# Reading a nanobody interface with a thioredoxin-like protein

The starting design was a 126-residue nanobody (VHH) set against a bacterial thioredoxin-like fold domain-containing protein, with all three CDR loops and part of its framework touching the target.

Target sequence: MKILVMGPGCPKCEQAEKTVRDAVAEAGIAADIEKVKDFQEIAKYGVFSTPAVVIDGEVKVVGKAPSKKDVLGWLK

Starting binder sequence: QVQLQESGGGLVQPGSSLRLSCAASGFTDDDGGMHWVRQAPGKGPEWVSVIMDDGDYTNYATSVKGRFSISRDNPSKTLYLQMNSLRPEDSAVYYCARPDPENRKDKKNPLEMGYRGQGTQVTVSS

In silico complex, binder last:
């Protein structure tokens, strides 16, 4: 499972990354979590609002930090 | 109601400069940034630049980096794009745009990111 956490390092983007890492740890799954900070790369995914979370190529949220409940739901 | 109005386009020679403006109204100040997007005739739309709401982060497409500068004036709610060293390939309709995070689907087309104005034409020709 590949998880991209997108954002240029704003507080909401840092919260999104922490929430994703916490949820993956709680779920106990093997996931490759990568932070994407460069908006040139973020825009290639069709994402224009950050933070964003992409799981296995599918955009799950844009423009807000997800809750841990949301992330756990996506990992099932 | 959200409204965006671009202005400042025109016909210029290669190497010239232009400054585009975008008057914004109806927005709250808590949203995720402002963008410039362009579309040349017969071509797909191209993301150009972003400035985040706090103004600390800007970024540019590789094709314009080093020549274009995005800025904003928060009291007047105005977004700017300073375009220097213009080239014929910069000719396009330029749109200012703002994402709508509540209407999220797979939005690979930057002209569909949420809100945009009617655009302003920039033509660079000798």
């Amino acid at each position: 499972m590949k998880i991209l956490v997108m954002g240029p390092g704003c507080p909401k983007c840092e919260q999104a990354e922490k929430t994703v890492r916490d949820a993956v740890a709680e779920a106990g799954i093997a996931a490759d979590i990568e932070k994407v900070k460069d908006f040139q790369e973020i825009a290639k995914y069709g994402v224009f609002s950050t933070p964003a979370v992409v799981i296995d190529g599918e955009v799950k949220v844009v423009g807000k930090a997800p809750s841990k409940k949301d992330v756990l739901g996506w990992l099932k | 109601q959200v409204q965006l109005q671009e202005s400042g386009g025109g016909l210029v020679q290669p190497g010239s400069s232009l400054r585009l403006s975008c008057a914004a109204s109806g927005f709250t100040d808590d949203d995720g940034g402002m963008h410039w997007v362009r579309q040349a005739p017969g071509k797909g739309p191209e993301w150009v630049s972003v400035i985040m709401d706090d103004g600390d982060y800007t970024n540019y497409a590789t094709s314009v980096k080093g020549r274009f500068s995005i800025s904003r004036d928060n009291p007047s709610k105005t977004l700017y794009l300073q375009m220097n060293s213009l080239r014929p390939e910069d000719s396009a309709v330029y749109y200012c745009a703002r994402p709508d995070p509540e209407n999220r689907k797979d939005k690979k087309n930057p002209l569909e990111m949420g809100y945009r104005g009617q655009g302003t034409q920039v033509t660079v020709s000798s």

Numbering runs sequentially along each chain and follows no antibody scheme. All structures and binding effects here were inferred by computation, and none was measured.

The binder sat over two target phenylalanines. Target F39, in a helix, met binder H35, W47, V50, Y57 and N59, while target F48, in a loop, met binder H35, W47, P99, P110 and M113. Binder framework residues Y60 and T62 hydrogen-bonded to target Q40. Each trial was compared with the parent sequence, meaning the best design up to that point.

## Trial 1: N59I

Binder N59, in CDR2, hydrogen-bonded to target D38 and rested against F39. Relative to the parent sequence, isoleucine weakened the predicted association and was dropped. The variant could not be placed reliably, but a branched, nonpolar side chain may have fitted poorly beside an aspartate.

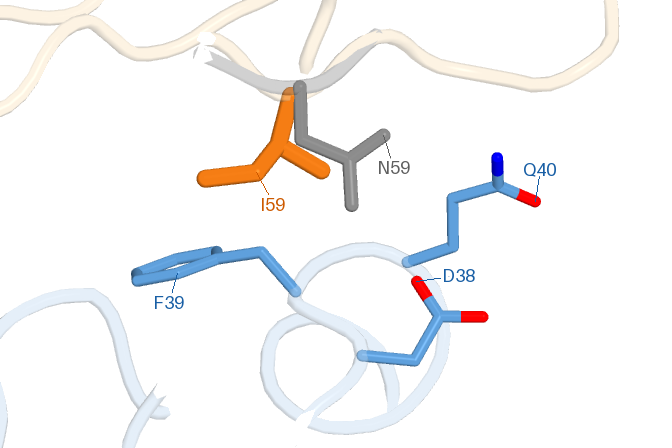
N59I laid onto the parent's pose, with the old side chain gray, the new one orange, and target D38, F39 and Q40 blue. The close-ups each come from a single predicted structure, whose polar contacts are dashed; the text goes by what most predictions agree on, which may be fewer bonds.

## Trial 2: V50W

Binder V50, in CDR2, lay against target F39. Tryptophan left the modelled binder about as sticky as before, so valine stayed. The larger ring also reached target P8, and binder M52 met target C10, but binder W47 lost target A43 and F48. These and other shifts may have cancelled out.

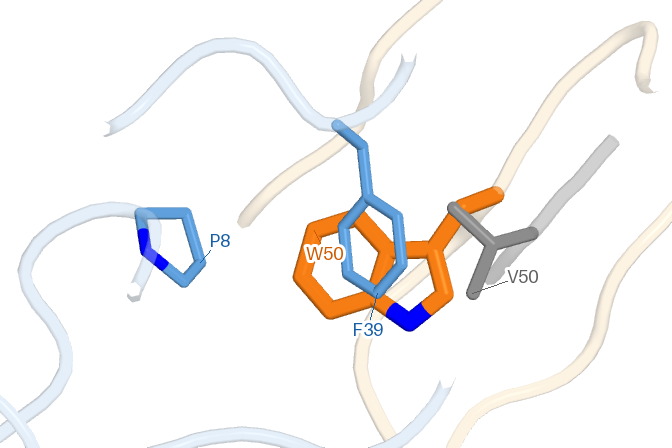
V50W beside target P8 and F39.

## Trial 3: P99Q

Binder P99, in CDR3, contacted target F48 and S49. Glutamine was predicted to be neutral for binding and was not kept. It preserved the packing and added hydrogen bonds to both residues' backbones and the serine side chain. Those bonds perhaps only repaid the cost of taking an amide out of water.

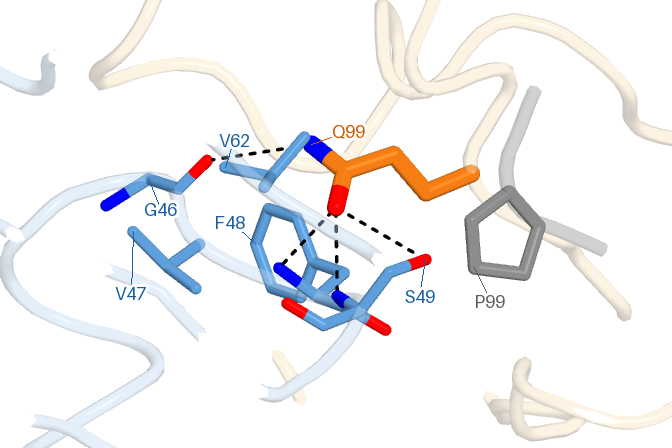
P99Q with target G46, V47, F48, S49 and V62.

## Trial 4: N59S

Serine shortened binder N59, the neighbour of target D38 and F39. Predicted binding persisted essentially unchanged, and the parent sequence stood. S59 merely grazed target D38, F39 and Q40, suggesting that the asparagine's hydrogen bond had been worth little.

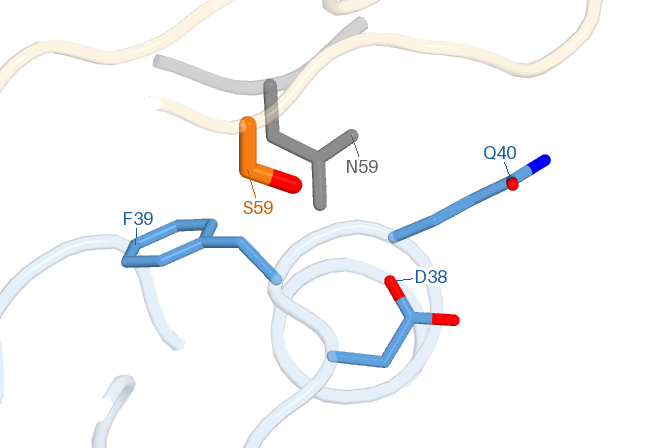
N59S near target D38, F39 and Q40.

## Trial 5: M52S

Binder M52, in CDR2, made only glancing contact with target F39 and T50. Serine appeared strongly unfavorable to predicted binding and was discarded. No dependable pose emerged, and the light contacts did not explain so large a loss. Methionine may have filled space that supported neighbouring binder residues.

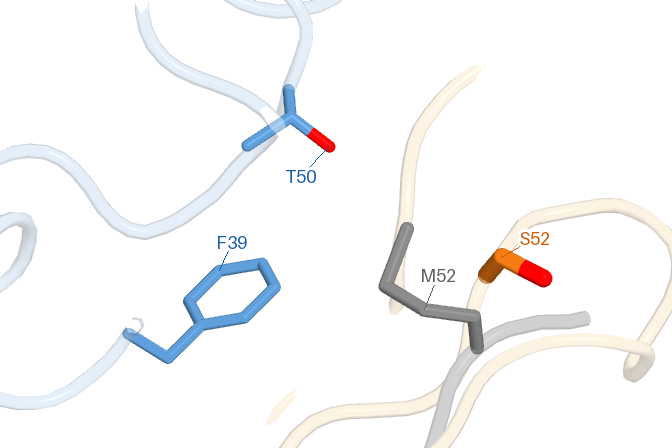
M52S with target F39 and T50.

## Trial 6: G33P

Binder G33, in CDR1, had no consistent contact with the target. Proline strengthened the predicted association and entered the parent sequence. P33 only brushed target F48 and S49, while binder N59 lost its packing against target F39. Since proline restricts backbone motion, the gain may have come from holding the loop in a suitable shape.

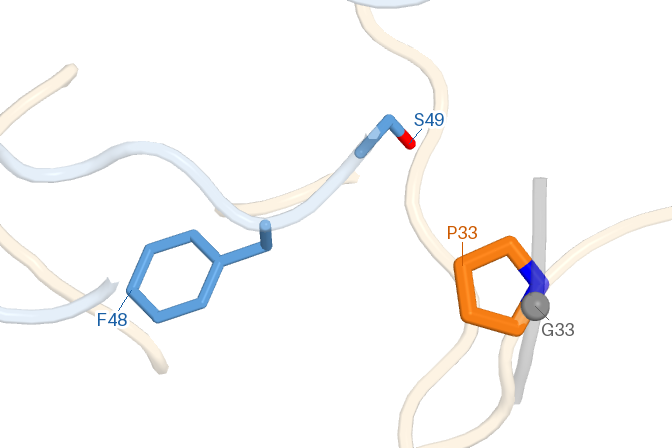
G33P beside target F48 and S49.

## Trial 7: R104Y

In this parent, binder R104 of CDR3 scarcely reached target V62. Tyrosine made the binder neither more nor less sticky in the prediction, and arginine remained. Y104 lay against target V59 and V62 and hydrogen-bonded to the G46 backbone, so the fuller contacts did not account for the unchanged result.

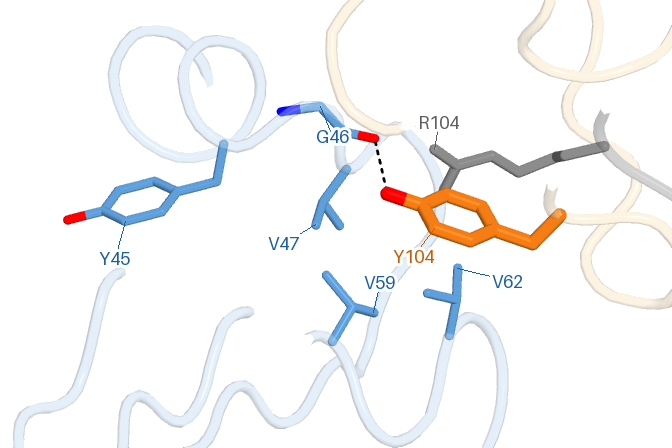
R104Y with target Y45, G46, V47, V59 and V62.

## Trial 8: H35Y and Y57L

Binder H35, in CDR1, touched both target phenylalanines and hydrogen-bonded to the F48 backbone. Binder Y57, in CDR2, touched target P8 and F39 and bonded to the F39 backbone. Together, the mutations were predicted to be highly detrimental, and neither was kept.

The variant's pose was uncertain. Tyrosine may have crowded position 35, and leucine had no hydroxyl to offer at 57, but the trial could not separate these effects.

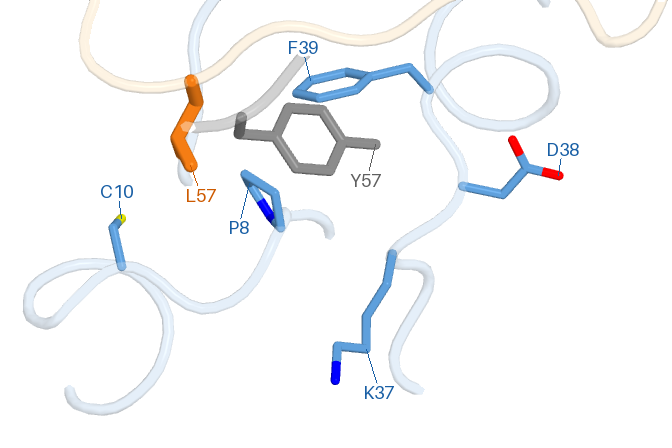
Y57L with target P8, C10, K37, D38 and F39.

## Trial 9: N59G

Glycine removed the side chain of binder N59, which still hydrogen-bonded to target D38. Predicted binding improved, and the mutation was carried forward. G59 made no lasting contact, and a backbone hydrogen bond to target Q40 passed from binder Y60 to T62. With isoleucine worse and serine neutral, this position seemed to reward space or backbone freedom, perhaps letting the adjacent framework settle.

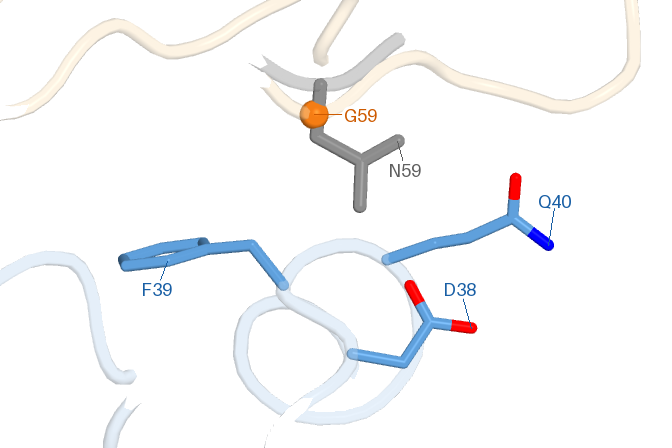
N59G near target D38, F39 and Q40.

## Trial 10: P110V

Binder P110, in CDR3, leaned against target F48. Valine seemed unfavorable to computed binding and was set aside. V110 still touched that phenylalanine, and binder K107 joined it, so lost contact was no explanation. Proline's constraint on the loop may have mattered more.

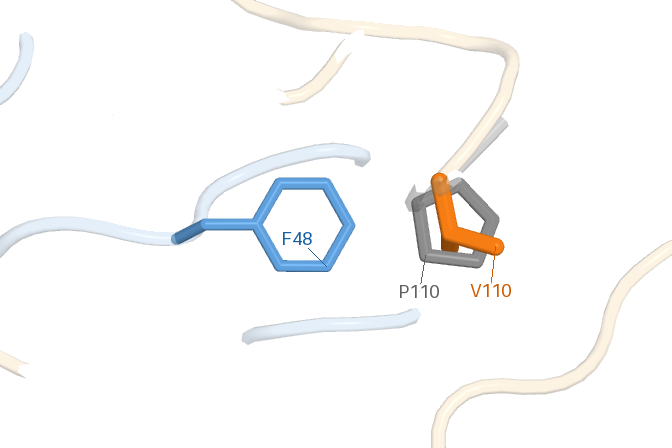
P110V beside target F48.

## Trial 11: Y57K

Binder Y57 packed against target P8 and F39 and now hydrogen-bonded to the backbones of K37 and F39. Lysine weakened the modelled association, so tyrosine stayed. K57 retained only target P8, and binder T62 lost its backbone bond to target Q40. A flexible, charged chain probably could not replace a ring that both packed and positioned a hydroxyl.

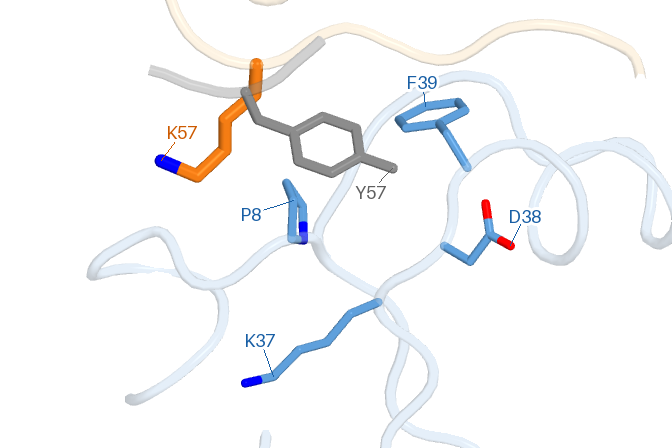
Y57K with target P8, K37, D38 and F39.

## Trial 12: P33D and R104K

Binder P33 lightly touched target F48 and S49, while binder R104 now hydrogen-bonded to the target G46 backbone. The pair rendered the binder less sticky in the prediction and was dropped.

D33 skimmed target F48, S49 and T50, and K104 exchanged the hydrogen bond for a faint contact with target K60. Binder Y57 also lost its bond to target K37. A looser CDR1, the shorter lysine or both could have been responsible.

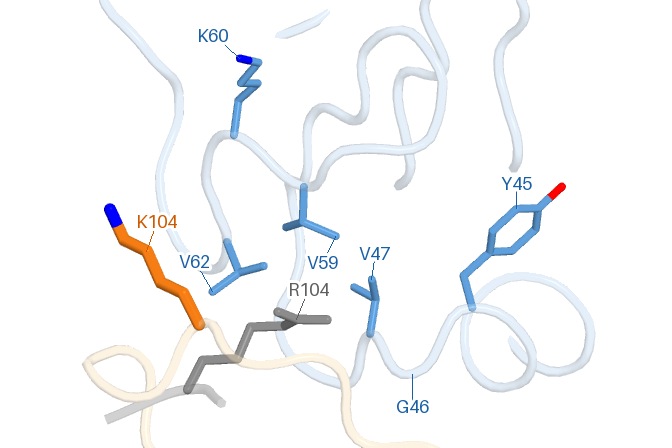
R104K with target G46, K60, V62 and their neighbours.

## Trial 13: G32D and K107T

Binder G32, in CDR1, had no stable target contact, and binder K107, in CDR3, just reached target G46. The combination was predicted to be beneficial, and both mutations joined the parent sequence.

D32 hydrogen-bonded to target S49, while T107 packed against target F48 and formed a backbone-to-backbone bond with G46. Binder R104 and D106 gained contacts with target G63 and V59, respectively. CDR3 may have seated more closely, although neither mutation was tested alone.

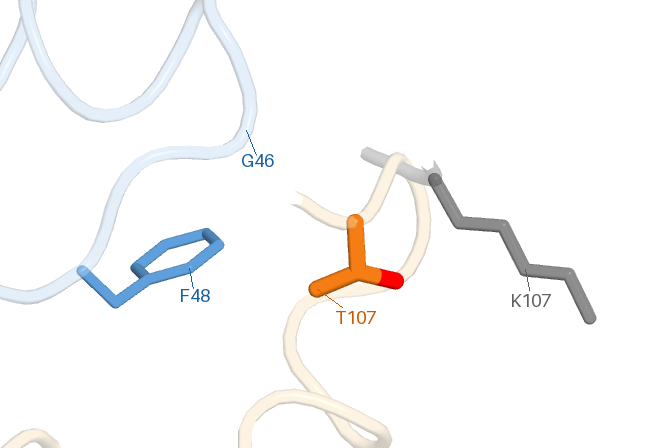
K107T beside target G46 and F48.

## Trial 14: D106P

Binder D106, in CDR3, rested on target V59. With proline, computed binding held steady, and aspartate was retained. P106 kept that contact and added target G46, suggesting that the loop tolerated the ring and had little need for a charge here.

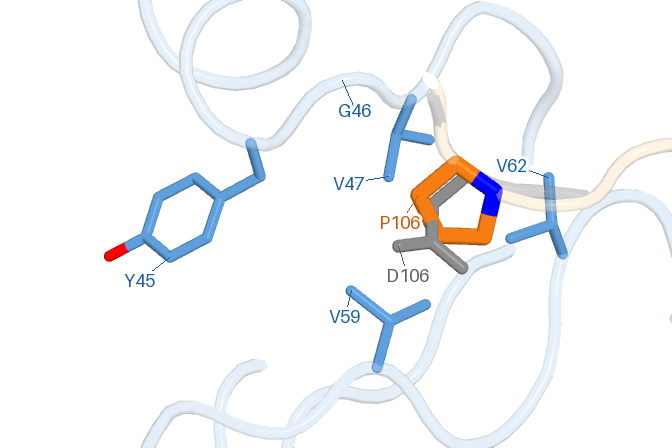
D106P with target Y45, G46, V47, V59 and V62.

## Trial 15: P99A and R104P

Binder P99 lay against target F48 and S49, and binder R104 against target V62 and G63. The two mutations appeared very unfavorable to predicted binding and were rejected. A99 kept only target F48, and P104 made no sustained contact. Lost packing or a reshaped CDR3 could have explained the decline, with each mutation's share unknown.

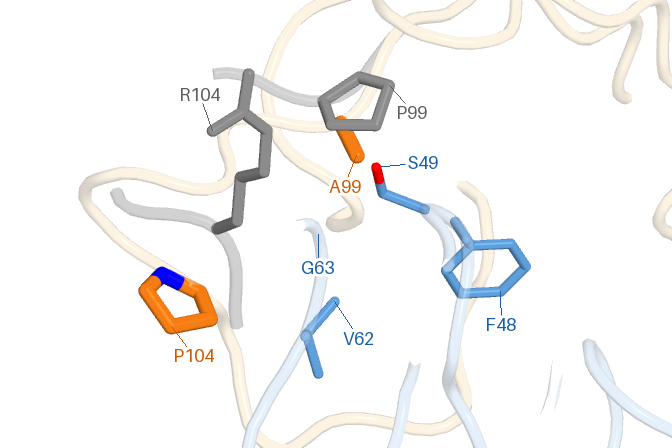
P99A and R104P with target F48, S49, V62 and G63.

## Trial 16: D32T and P110L

Binder D32 hydrogen-bonded to target S49, and binder P110 touched target F48. The pair greatly weakened the predicted association and was not kept.

T32 lost steady contact, while L110 stayed on target F48. Binder W47, R104 and D106 lost target F48, G63 and V59, respectively. As with P110V, removing proline may have disturbed CDR3, though threonine could also have contributed.

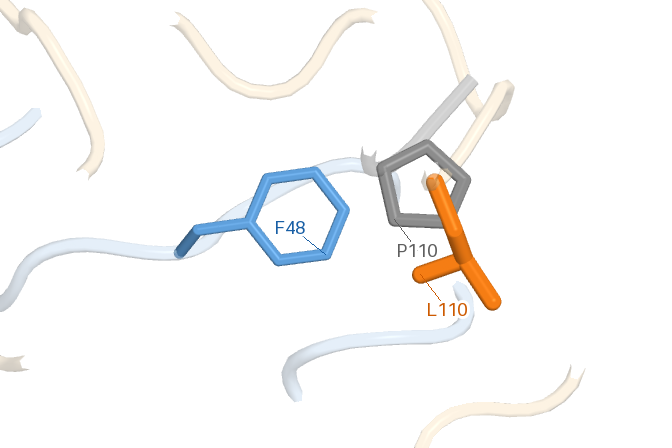
P110L beside target F48.

## Trial 17: D31Q

Binder D31, in CDR1, formed a salt bridge with K12 on a target helix. Glutamine left the modelled binder about equally sticky and was not adopted. Q31 hardly touched the lysine. The salt bridge probably added little, as often happens when water competes for both charges.

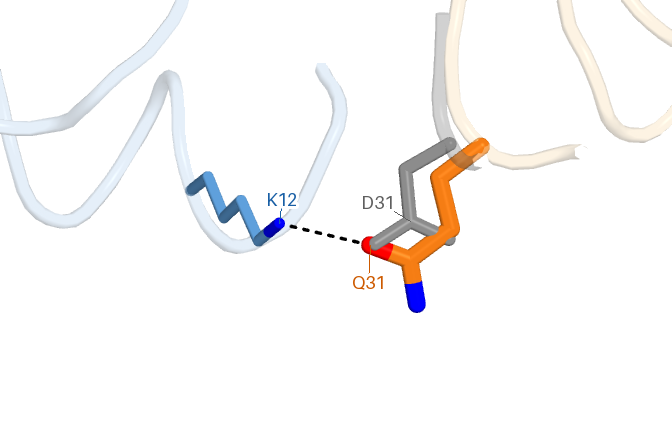
D31Q near target K12.

## Trial 18: D32S

Serine replaced binder D32, the hydrogen-bond partner of target S49. The mutation was predicted to be neutral, and the parent sequence stood.

S32 had no persistent contact, and binder P33 lost target S49. In CDR3, P101 gained target V62, R104 traded target G63 for G46 and V59, and D106 lost target V59. The aspartate's bond therefore seemed dispensable, or was offset by these shifts.

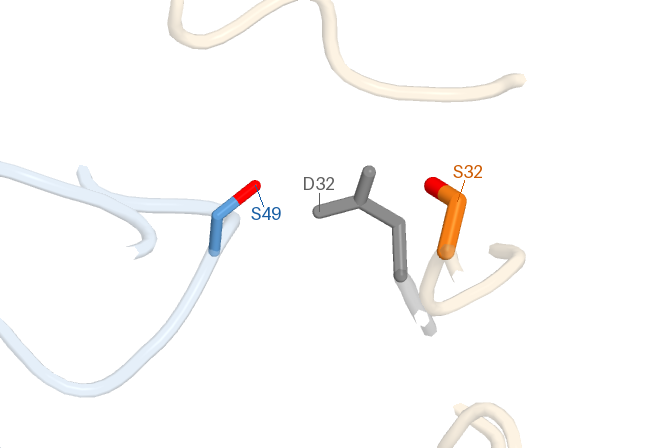
D32S near target S49.

## The best-ranked design

The best design came from trial 13 and carried G32D, G33P, N59G and K107T. Its predicted binding was far better than that of the start, and its interface was modelled with moderate confidence.

Final binder sequence: QVQLQESGGGLVQPGSSLRLSCAASGFTDDDDPMHWVRQAPGKGPEWVSVIMDDGDYTGYATSVKGRFSISRDNPSKTLYLQMNSLRPEDSAVYYCARPDPENRKDTKNPLEMGYRGQGTQVTVSS

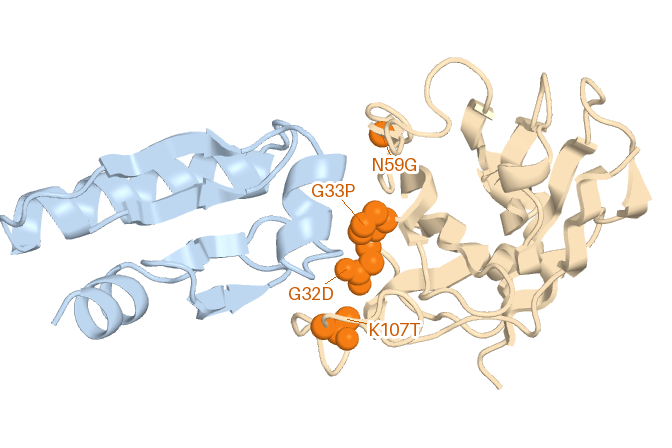
The final complex, with the target pale blue, the binder pale orange and side chains that differ from the start as orange spheres.

## What this target wants from a binder

The predictions favored hydrophobic and aromatic packing around target F39 and F48, with hydrogen bonds to the nearby backbone. Binder H35 and W47 spanned both rings, V50, M52 and Y57 covered the first, and P99, T107, P110 and M113 surrounded the second. Single mutations most clearly supported a long nonpolar side chain at 52 and a hydroxyl-bearing ring at 57.

Backbone shape seemed to matter too: the predictions favored proline at binder positions 33 and 110 and glycine at 59. T107 was favored alongside D32, where serine served about as well. Binder positions 31, 50, 99, 104 and 106 each tolerated a substitution, but extra contacts alone brought no expected gain.

The predictions argued against isoleucine at 59, serine at 52, lysine at 57 and valine at 110. They also disfavored the pairs H35Y with Y57L, P33D with R104K, P99A with R104P, and D32T with P110L, each of which removed a loop proline or altered the aromatic contacts around the target's two phenylalanines.